# Reshaping a minibinder against a Neisseriales deaminase-domain protein

Let's begin on the surface our binder covers: a patch of β-strands offering aromatic rings, backbone groups open to hydrogen bonding, and flanking arginines. It belongs to a CMP/dCMP-type deaminase domain-containing protein from Neisseriales.

Here is the target: MQTAPIQARRPPFNAQMMAGALKVASAIEALTQNNFTVVSVELNTPTRPTINIQTCGNCRRMVENGEAVYFSFGRDTYFGPYRQGQFELGGCRIVWTEMGN

And here is the starting minibinder, 78 residues long: SFNFSRQDWKAKLKALEAIRESKRKGTDDYKAAIKELKKEAESSEARNALKLWENEGGELKLSDVDNNIEFAKEELAQ

Predicted complex (target, then binder):
């Protein structure tokens, strides 16, 4: 005889996802006001979502001013070399990718 | 494109390998390793990247870790 051990519906992860989505919405508003273009959003870690933005001239200036960091230098098999920079906004990681290093 | 020395690339490569191994094991072991590897980096840019990885290496996608390892190996092979 099999027992069904649980089916306790516990939506705390859904609450974290909702909080993360709201965090993202606020961050996108701020990014828009600063003329950044959003490309995609990742909510895998909803307590600190990642927002990917299009590279722009302000990204390099932020690195020069110490407001952002180039943290990743990779080679993709199909698209070739790239580097990634990051800064924090509204509890979100804001990441951009530059192709061609 | 930027001024990482060979020592910087060696430190970064070791850090990335520690992150990859920690992800396979599901641990934060890379944090202690990177804390020591920061002392080996020569440029402020390399130290800043390593500091970020010490705190946030778990946020790197495994595919980006692998791609970064390949890039560092290519730089060191020259």
């Amino acid at each position: 005889m099999q027992t069904a051990p649980i089916q306790a519906r516990r939506p705390p992860f859904n609450a974290q996802m909702m909080a993360g989505a709201l965090k993202v919405a606020s961050a996108i508003e701020a990014l828009t006001q600063n003329n950044f273009t959003v490309v995609s959003v990742e909510l895998n870690t909803p307590t600190r979502p990642t927002i990917n933005i299009q590279t722009c001239g302000n990204c390099r200036r932020m690195v020069e001013n110490g407001e952002a960091v180039y943290f990743s230098f990779g080679r993709d098999t199909y698209f070739g070399p790239y580097r990634q920079g990051q800064f924090e906004l509204g509890g979100c990681r804001i990441v951009w990718t530059e192709m061609g290093n | 494109s930027f001024n990482f020395s060979r020592q910087d690339w060696k430190a970064k490569l070791k850090a990335l390998e520690a992150i990859r191994e920690s992800k396979r094991k599901g641990t934060d072991d890379y944090k202690a390793a990177i804390k020591e590897l920061k002392k080996e980096a020569e440029s402020s840019e390399a130290r800043n990247a390593l500091k970020l990885w010490e705190n946030e290496g778990g946020e790197l996608k495994l595919s980006d870790v692998d791609n970064n390892i390949e890039f560092a190996k290519e730089e060191l092979a020259q």

All the structures and outcomes I describe are computed, not measured.

At the start, binder Phe2, Phe4, Trp9 and Lys12 gather around target Phe73. The binder's third helix lies against target Val69 and Phe71, and its fourth follows target Ser72 through Arg75. Both chains have a Phe71, so I'll say which I mean. Each step makes replacements in the best binder so far, which I call the reference.

## 1. S1W+F4W+D64F

We first consider S1W+F4W+D64F: predicted binding worsens sharply. In the reference, binder Ser1 grazes target Arg83, Phe4 rests on target Phe73, and Asp64 hydrogen-bonds to target Tyr82. The variant cannot be placed reliably, so I can't single out a cause.

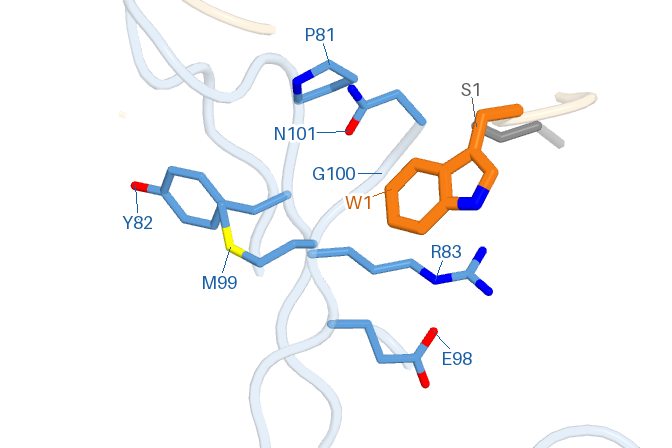
S1W near target Pro81, Tyr82 and Arg83, with the old side chain gray, the new one orange and target residues blue. The close-ups each come from a single predicted structure, whose polar contacts are dashed; a bond that most other predictions lack is treated as absent in the text.

## 2. A49K

Here's my read on A49K: probably a large loss in predicted affinity. Binder Ala49, in helix 3, lightly touches target Val69, Tyr70 and Phe71. With lysine, no convincing complex emerges, and I infer that a long, charged side chain fits poorly so close to the strand.

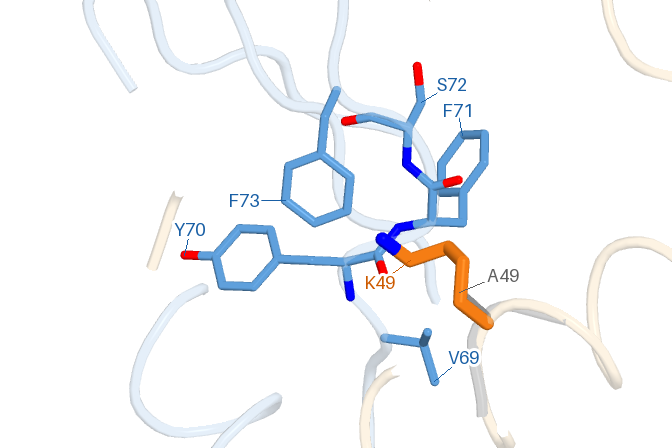
A49K laid onto the earlier design's pose, beside target Val69, Tyr70 and Phe71.

## 3. L60Q

Relative to the reference, L60Q strengthens the predicted association, and we carry it forward. The binder's loop leucine leans on target Phe71, while glutamine only brushes that ring and target Arg93. Binder Lys61 also loses its salt bridge to target Glu42, and binder Asn67 its contacts with target Arg75. These losses don't explain the gain.

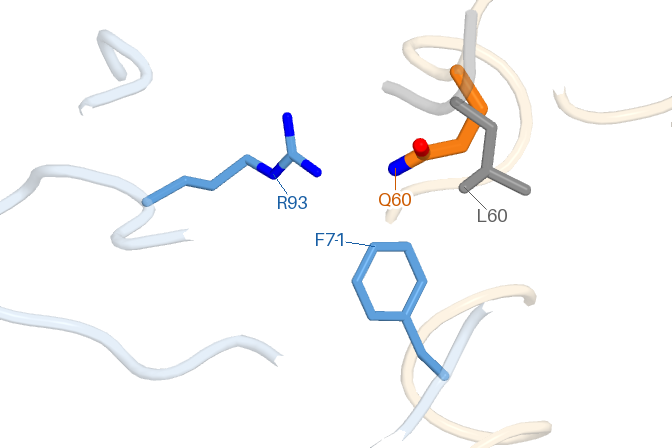
L60Q beside target Phe71 and Arg93.

## 4. R24E+A49T

Applied to the reference, R24E+A49T favors binding in the prediction, so both replacements stay. Binder position 24, in helix 1, has no lasting target contact either way. Thr49 adds a hydrogen bond to the backbone of target Tyr70, something alanine's methyl cannot do. Binder Phe2 gains target Pro81 and Tyr82, and binder Phe71 also reaches that proline. Threonine seems the likelier contributor, though it isn't tested alone.

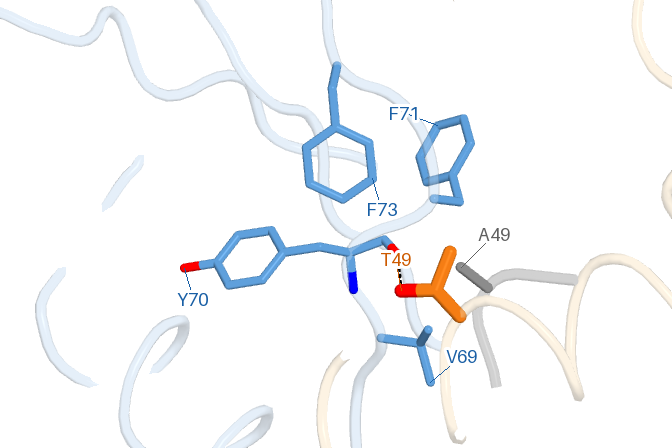
A49T beside target Val69, Tyr70 and Phe71.

## 5. L52P+N68H+F71M

Predicted binding after L52P+N68H+F71M is greatly reduced, with no dependable pose. In the reference, binder Leu52 covers target Val69, Phe71 and Gln86. Binder Asn68 hydrogen-bonds to target Ser72 and the Phe73 backbone, while binder Phe71 lies over target Phe73, Gly74, Arg75 and Pro81. Proline may disrupt helix 3, but all these sites change together.

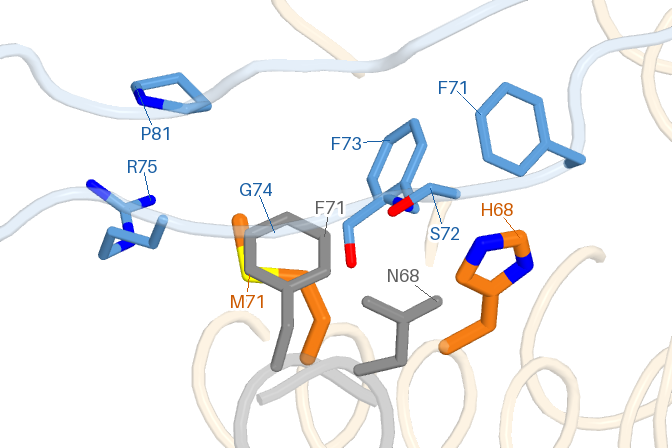
F71M and N68H near target Ser72, Phe73, Gly74 and Arg75.

## 6. N48E+E56I+N68F

Now we evaluate N48E+E56I+N68F, and expect a far looser binder. Binder Asn48 touches target Val69, and Glu56 pairs with target Arg48 and hydrogen-bonds to target Gln86. Isoleucine cannot make those polar bonds, nor can phenylalanine make those of binder Asn68. The variant's placement is uncertain, and so is each replacement's share.

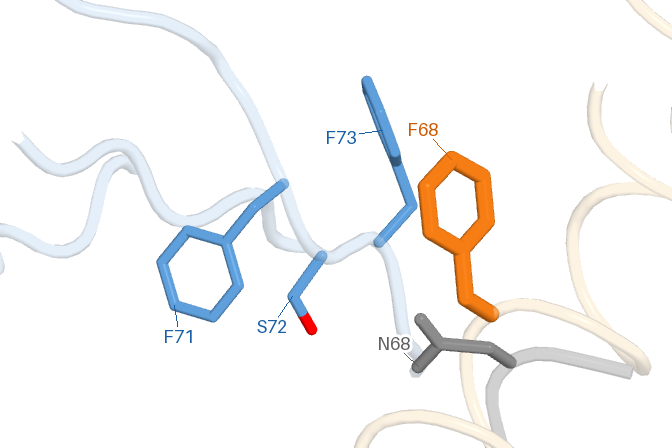
N68F beside target Phe71, Ser72 and Phe73.

## 7. F4K+K12I+D28K

With F4K+K12I+D28K, computed binding improves, giving us a new reference. Binder Lys4 still rests on target Phe73, presumably through its hydrocarbon stem. Ile12 gives up the old lysine's contact with that ring, and position 28, in helix 2, stays off the interface. The contacts offer no clear reason for the improvement.

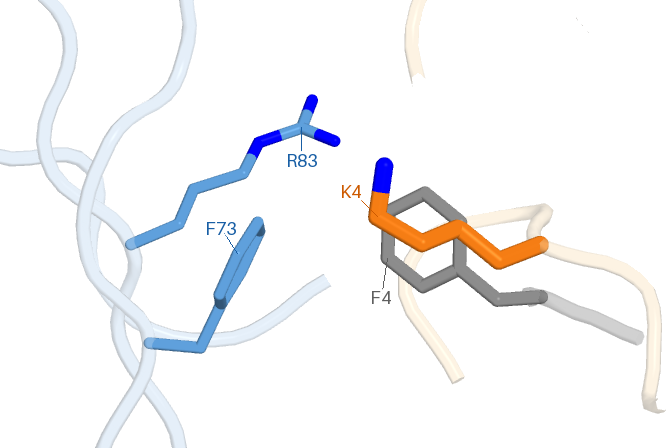
F4K near target Phe73 and Arg83.

## 8. E45D+L52S

My read on E45D+L52S is a probable loss in modelled affinity. Binder Glu45 lies against target Val63 and Tyr70, whereas the shorter aspartate hardly reaches Val63. Ser52 keeps target Val69 but lets go of target Phe71 and Gln86. Thinner packing along helix 3 may be responsible, despite binder Glu56 gaining a hydrogen bond to that glutamine.

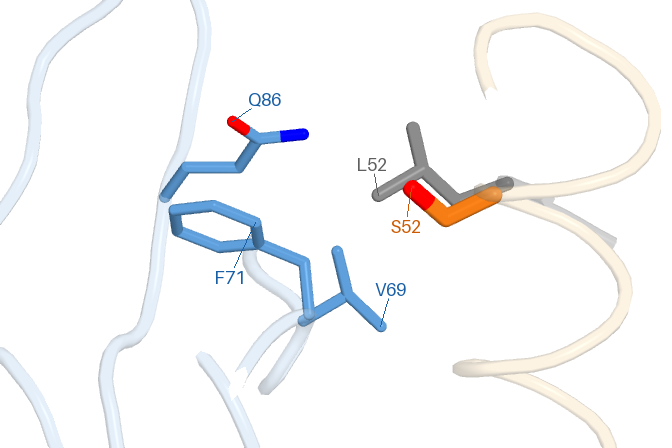
L52S beside target Val69, Phe71 and Gln86.

## 9. E56W

Compared with the reference, E56W weakens the predicted association. Binder Glu56 forms a salt bridge with target Arg48, while tryptophan finds no steady partner. Because this replacement comes alone, we can reasonably infer that the charge pair is useful.

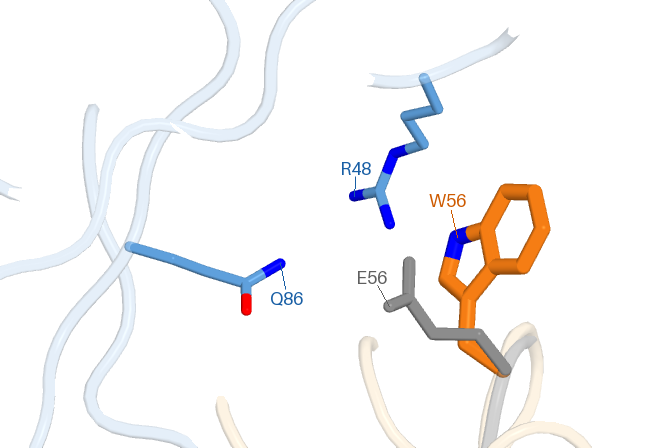
E56W near target Arg48 and Gln86.

## 10. N68M

Applied to the reference, N68M is predicted to be about neutral for binding, so asparagine stays. Methionine gives up the hydrogen bonds to target Ser72 and Phe73 but nestles against both. Binder Ile12 replaces Lys4 on target Phe73, and Gln60 gains a hydrogen bond to the target's Phe71 backbone. Apparently these new contacts can compensate.

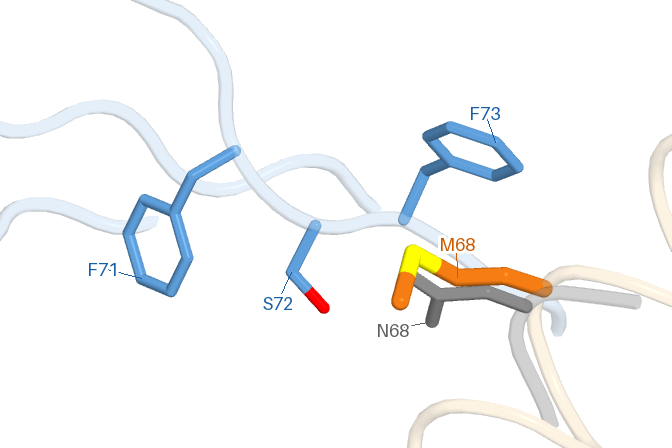
N68M beside target Phe71, Ser72 and Phe73.

## 11. E56K+F71I

Binding after E56K+F71I is, by prediction, much reduced, and no reliable arrangement appears. Lysine puts a positive charge where binder Glu56 pairs with target Arg48. Isoleucine removes the binder's flat ring from target Phe73 through Arg75. Either could hurt.

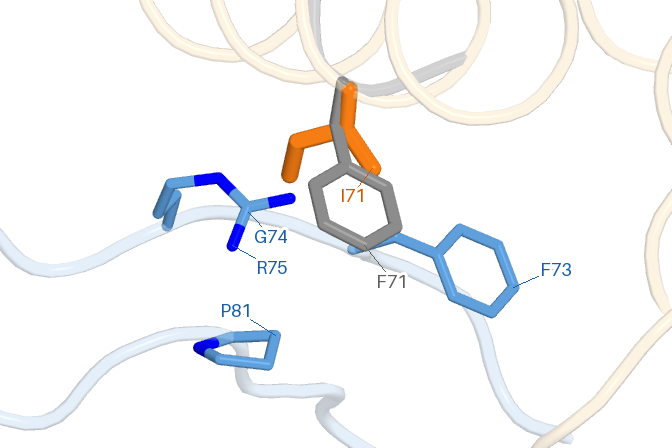
F71I laid onto the earlier design's pose, near target Phe73, Gly74, Arg75 and Pro81.

## 12. F2Q+F71Y

Next comes F2Q+F71Y, modelled as about as tight a binder as the reference, which we keep. Binder Phe2 contacts target Phe73, Pro81, Tyr82 and Arg83; glutamine merely skims target Arg60 and Glu64. Binder Tyr71 retains target Phe73 and Gly74, although binder Glu75 loses its salt bridge to target Arg75. Binder Ile12 and Asn68 gain packing on target Phe73 as Lys4 leaves it, perhaps offsetting the losses.

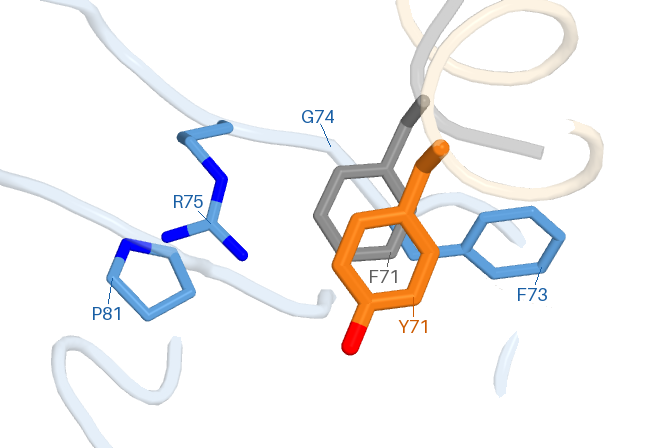
F71Y near target Phe73, Gly74, Arg75 and Pro81.

## 13. N68F+F71I

Turning to N68F+F71I, predicted binding worsens greatly. Helix 4 gives up both the asparagine that bonds to target Ser72 and the ring that covers target Gly74. Since methionine is tolerated at binder position 68, I suspect shape more than lost hydrogen bonds, but there is no trustworthy pose to check.

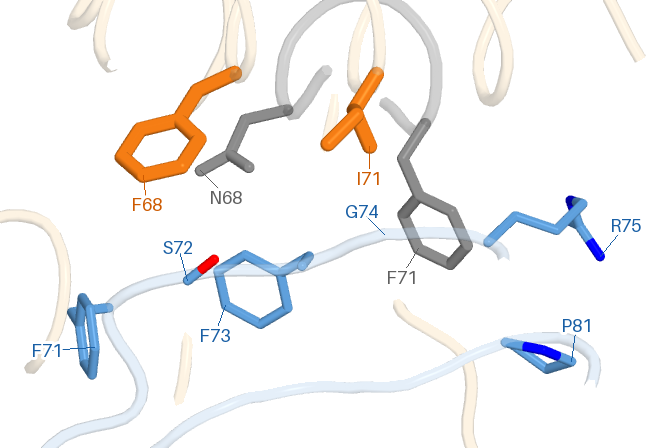
F71I and N68F near target Ser72, Phe73, Gly74 and Arg75.

## 14. F2L+E74I

I read F2L+E74I as a likely drop in computed affinity. Binder Leu2 leaves the pocket around target Pro81 for target Glu64, and Ile74 loses the glutamate's salt bridge to target Arg75. Binder Phe71 also slips off target Pro81. Step 12 tolerates losing Phe2, which points tentatively to the salt bridge.

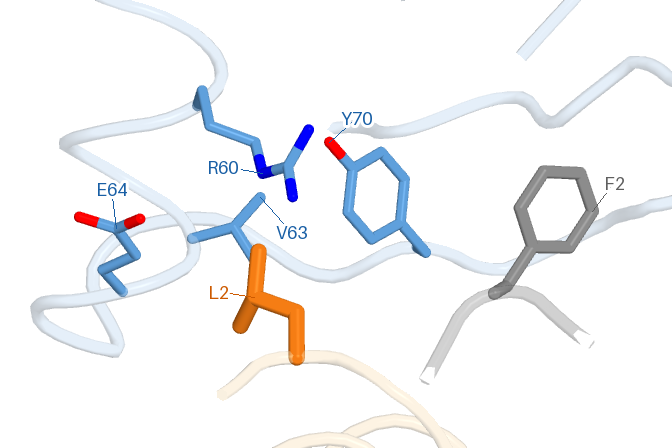
F2L, with the old binder laid onto the new pose, near target Arg60, Val63, Glu64 and Tyr70.

## 15. F2L+K4R+L52F

Against the reference, F2L+K4R+L52F greatly weakens the modelled association. Binder Leu2 now meets target Tyr70 and Arg83, and Arg4 scarcely reaches target Phe73. Phe52 keeps leucine's partners, but binder Glu45 loses target Val63 and Tyr70, and Trp53 stops packing against target Phe71. The larger ring may displace helix 3, though the loop replacements could contribute.

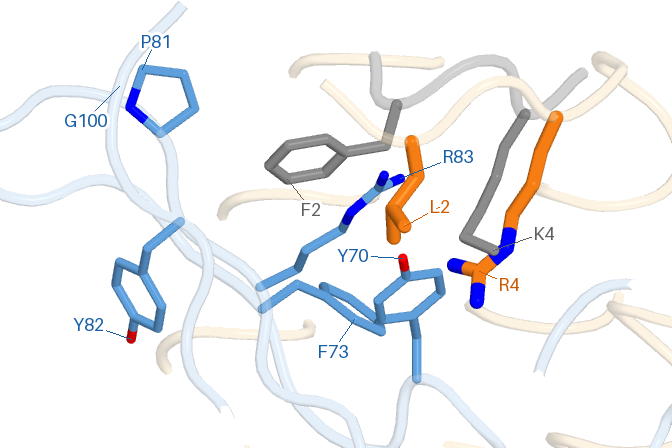
F2L and K4R near target Tyr70, Phe73 and Arg83.

## 16. F2E+W53L

Made in the reference, F2E+W53L is predicted to disfavor binding strongly, leaving the pose unresolved. Binder Trp53 hydrogen-bonds to the target's Phe71 backbone and sits against target Phe71 and Phe73. Leucine has neither the indole NH nor the broad ring. That is a plausible cause, though the new charge at binder position 2 may also matter.

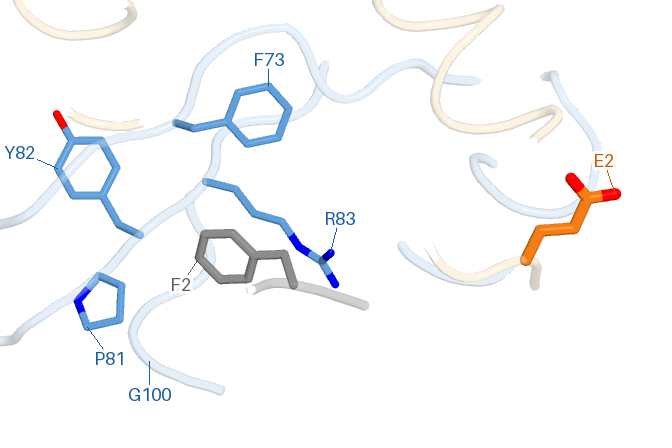
F2E laid onto the earlier design's pose, near target Phe73, Pro81, Tyr82 and Arg83.

## 17. K4F+L52A+N68Q

Expected binding after K4F+L52A+N68Q is reduced. Binder Phe4 fails to hold target Phe73, Ala52 only grazes target Val69, and Gln68 touches target Ser72 and Phe73 without asparagine's hydrogen bonds. Contacts elsewhere shift both ways. As in step 8, shrinking binder Leu52 accompanies a loss, again alongside other changes.

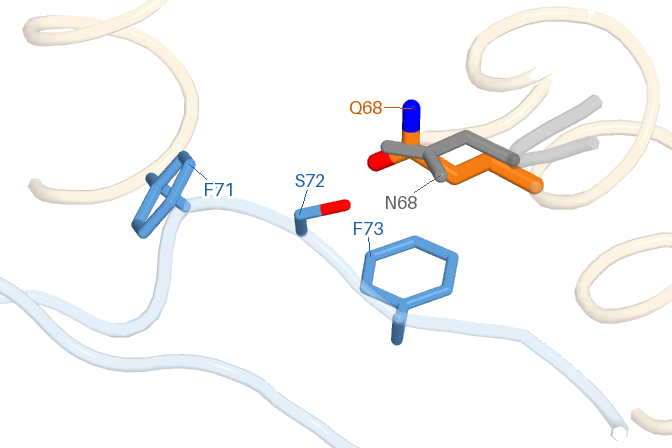
N68Q beside target Phe71, Ser72 and Phe73.

## 18. T49I+N68Y

We evaluate T49I+N68Y, and the prediction is a much looser binder. Ile49 trades the hydrogen bond to the target's Tyr70 backbone for contact with target Val69. Tyr68 still bonds to target Ser72, but no longer to the Phe73 backbone. Binder Phe2 and Lys4 leave target Phe73, and Glu45 leaves target Val63, suggesting that added bulk unsettles the fit.

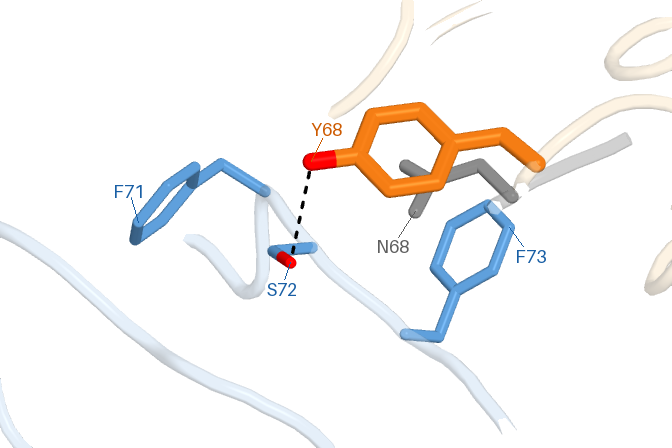
N68Y beside target Phe71, Ser72 and Phe73.

## What this target wants

The best design comes from step 7. It carries F4K+K12I+R24E+D28K+A49T+L60Q and is predicted to bind far better than the start, with a confidently modelled interface.

Here is its sequence: SFNKSRQDWKAILKALEAIRESKEKGTKDYKAAIKELKKEAESSEARNTLKLWENEGGEQKLSDVDNNIEFAKEELAQ

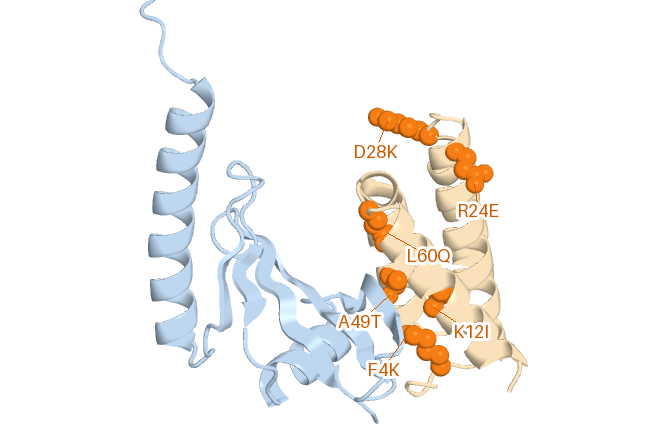
The whole final complex, with the target pale blue, the binder pale orange and side chains that differ from the start as orange spheres.

On binder helix 3, the predictions favor hydrogen bonds to the target's backbone, from a compact Thr49 to target Tyr70 and from Trp53 to target Phe71. Beside them, they favor a medium-sized hydrophobe, Leu52, and the reach of Glu45 toward target Val63. Acidic side chains suit the flanks, with binder Glu56 facing target Arg48, and binder Glu74 and Glu75 facing target Arg75.

On helix 4, the predictions favor asparagine or methionine at 68 and an aromatic ring at 71. Binder Phe2, Lys4 and Trp9 complete the cover over target Phe73, although Phe2 appears replaceable in one combination and Trp9 is untested. Glutamine is preferred to leucine at binder position 60, for unclear reasons.

In the binder, the predictions argue most directly against lysine at 49 and against trading Glu56 for tryptophan. More cautiously, because these replacements come in groups, they discourage resizing Leu52 or making it proline, removing Trp53 or Glu74, putting a ring at 68, and taking the ring away from 71.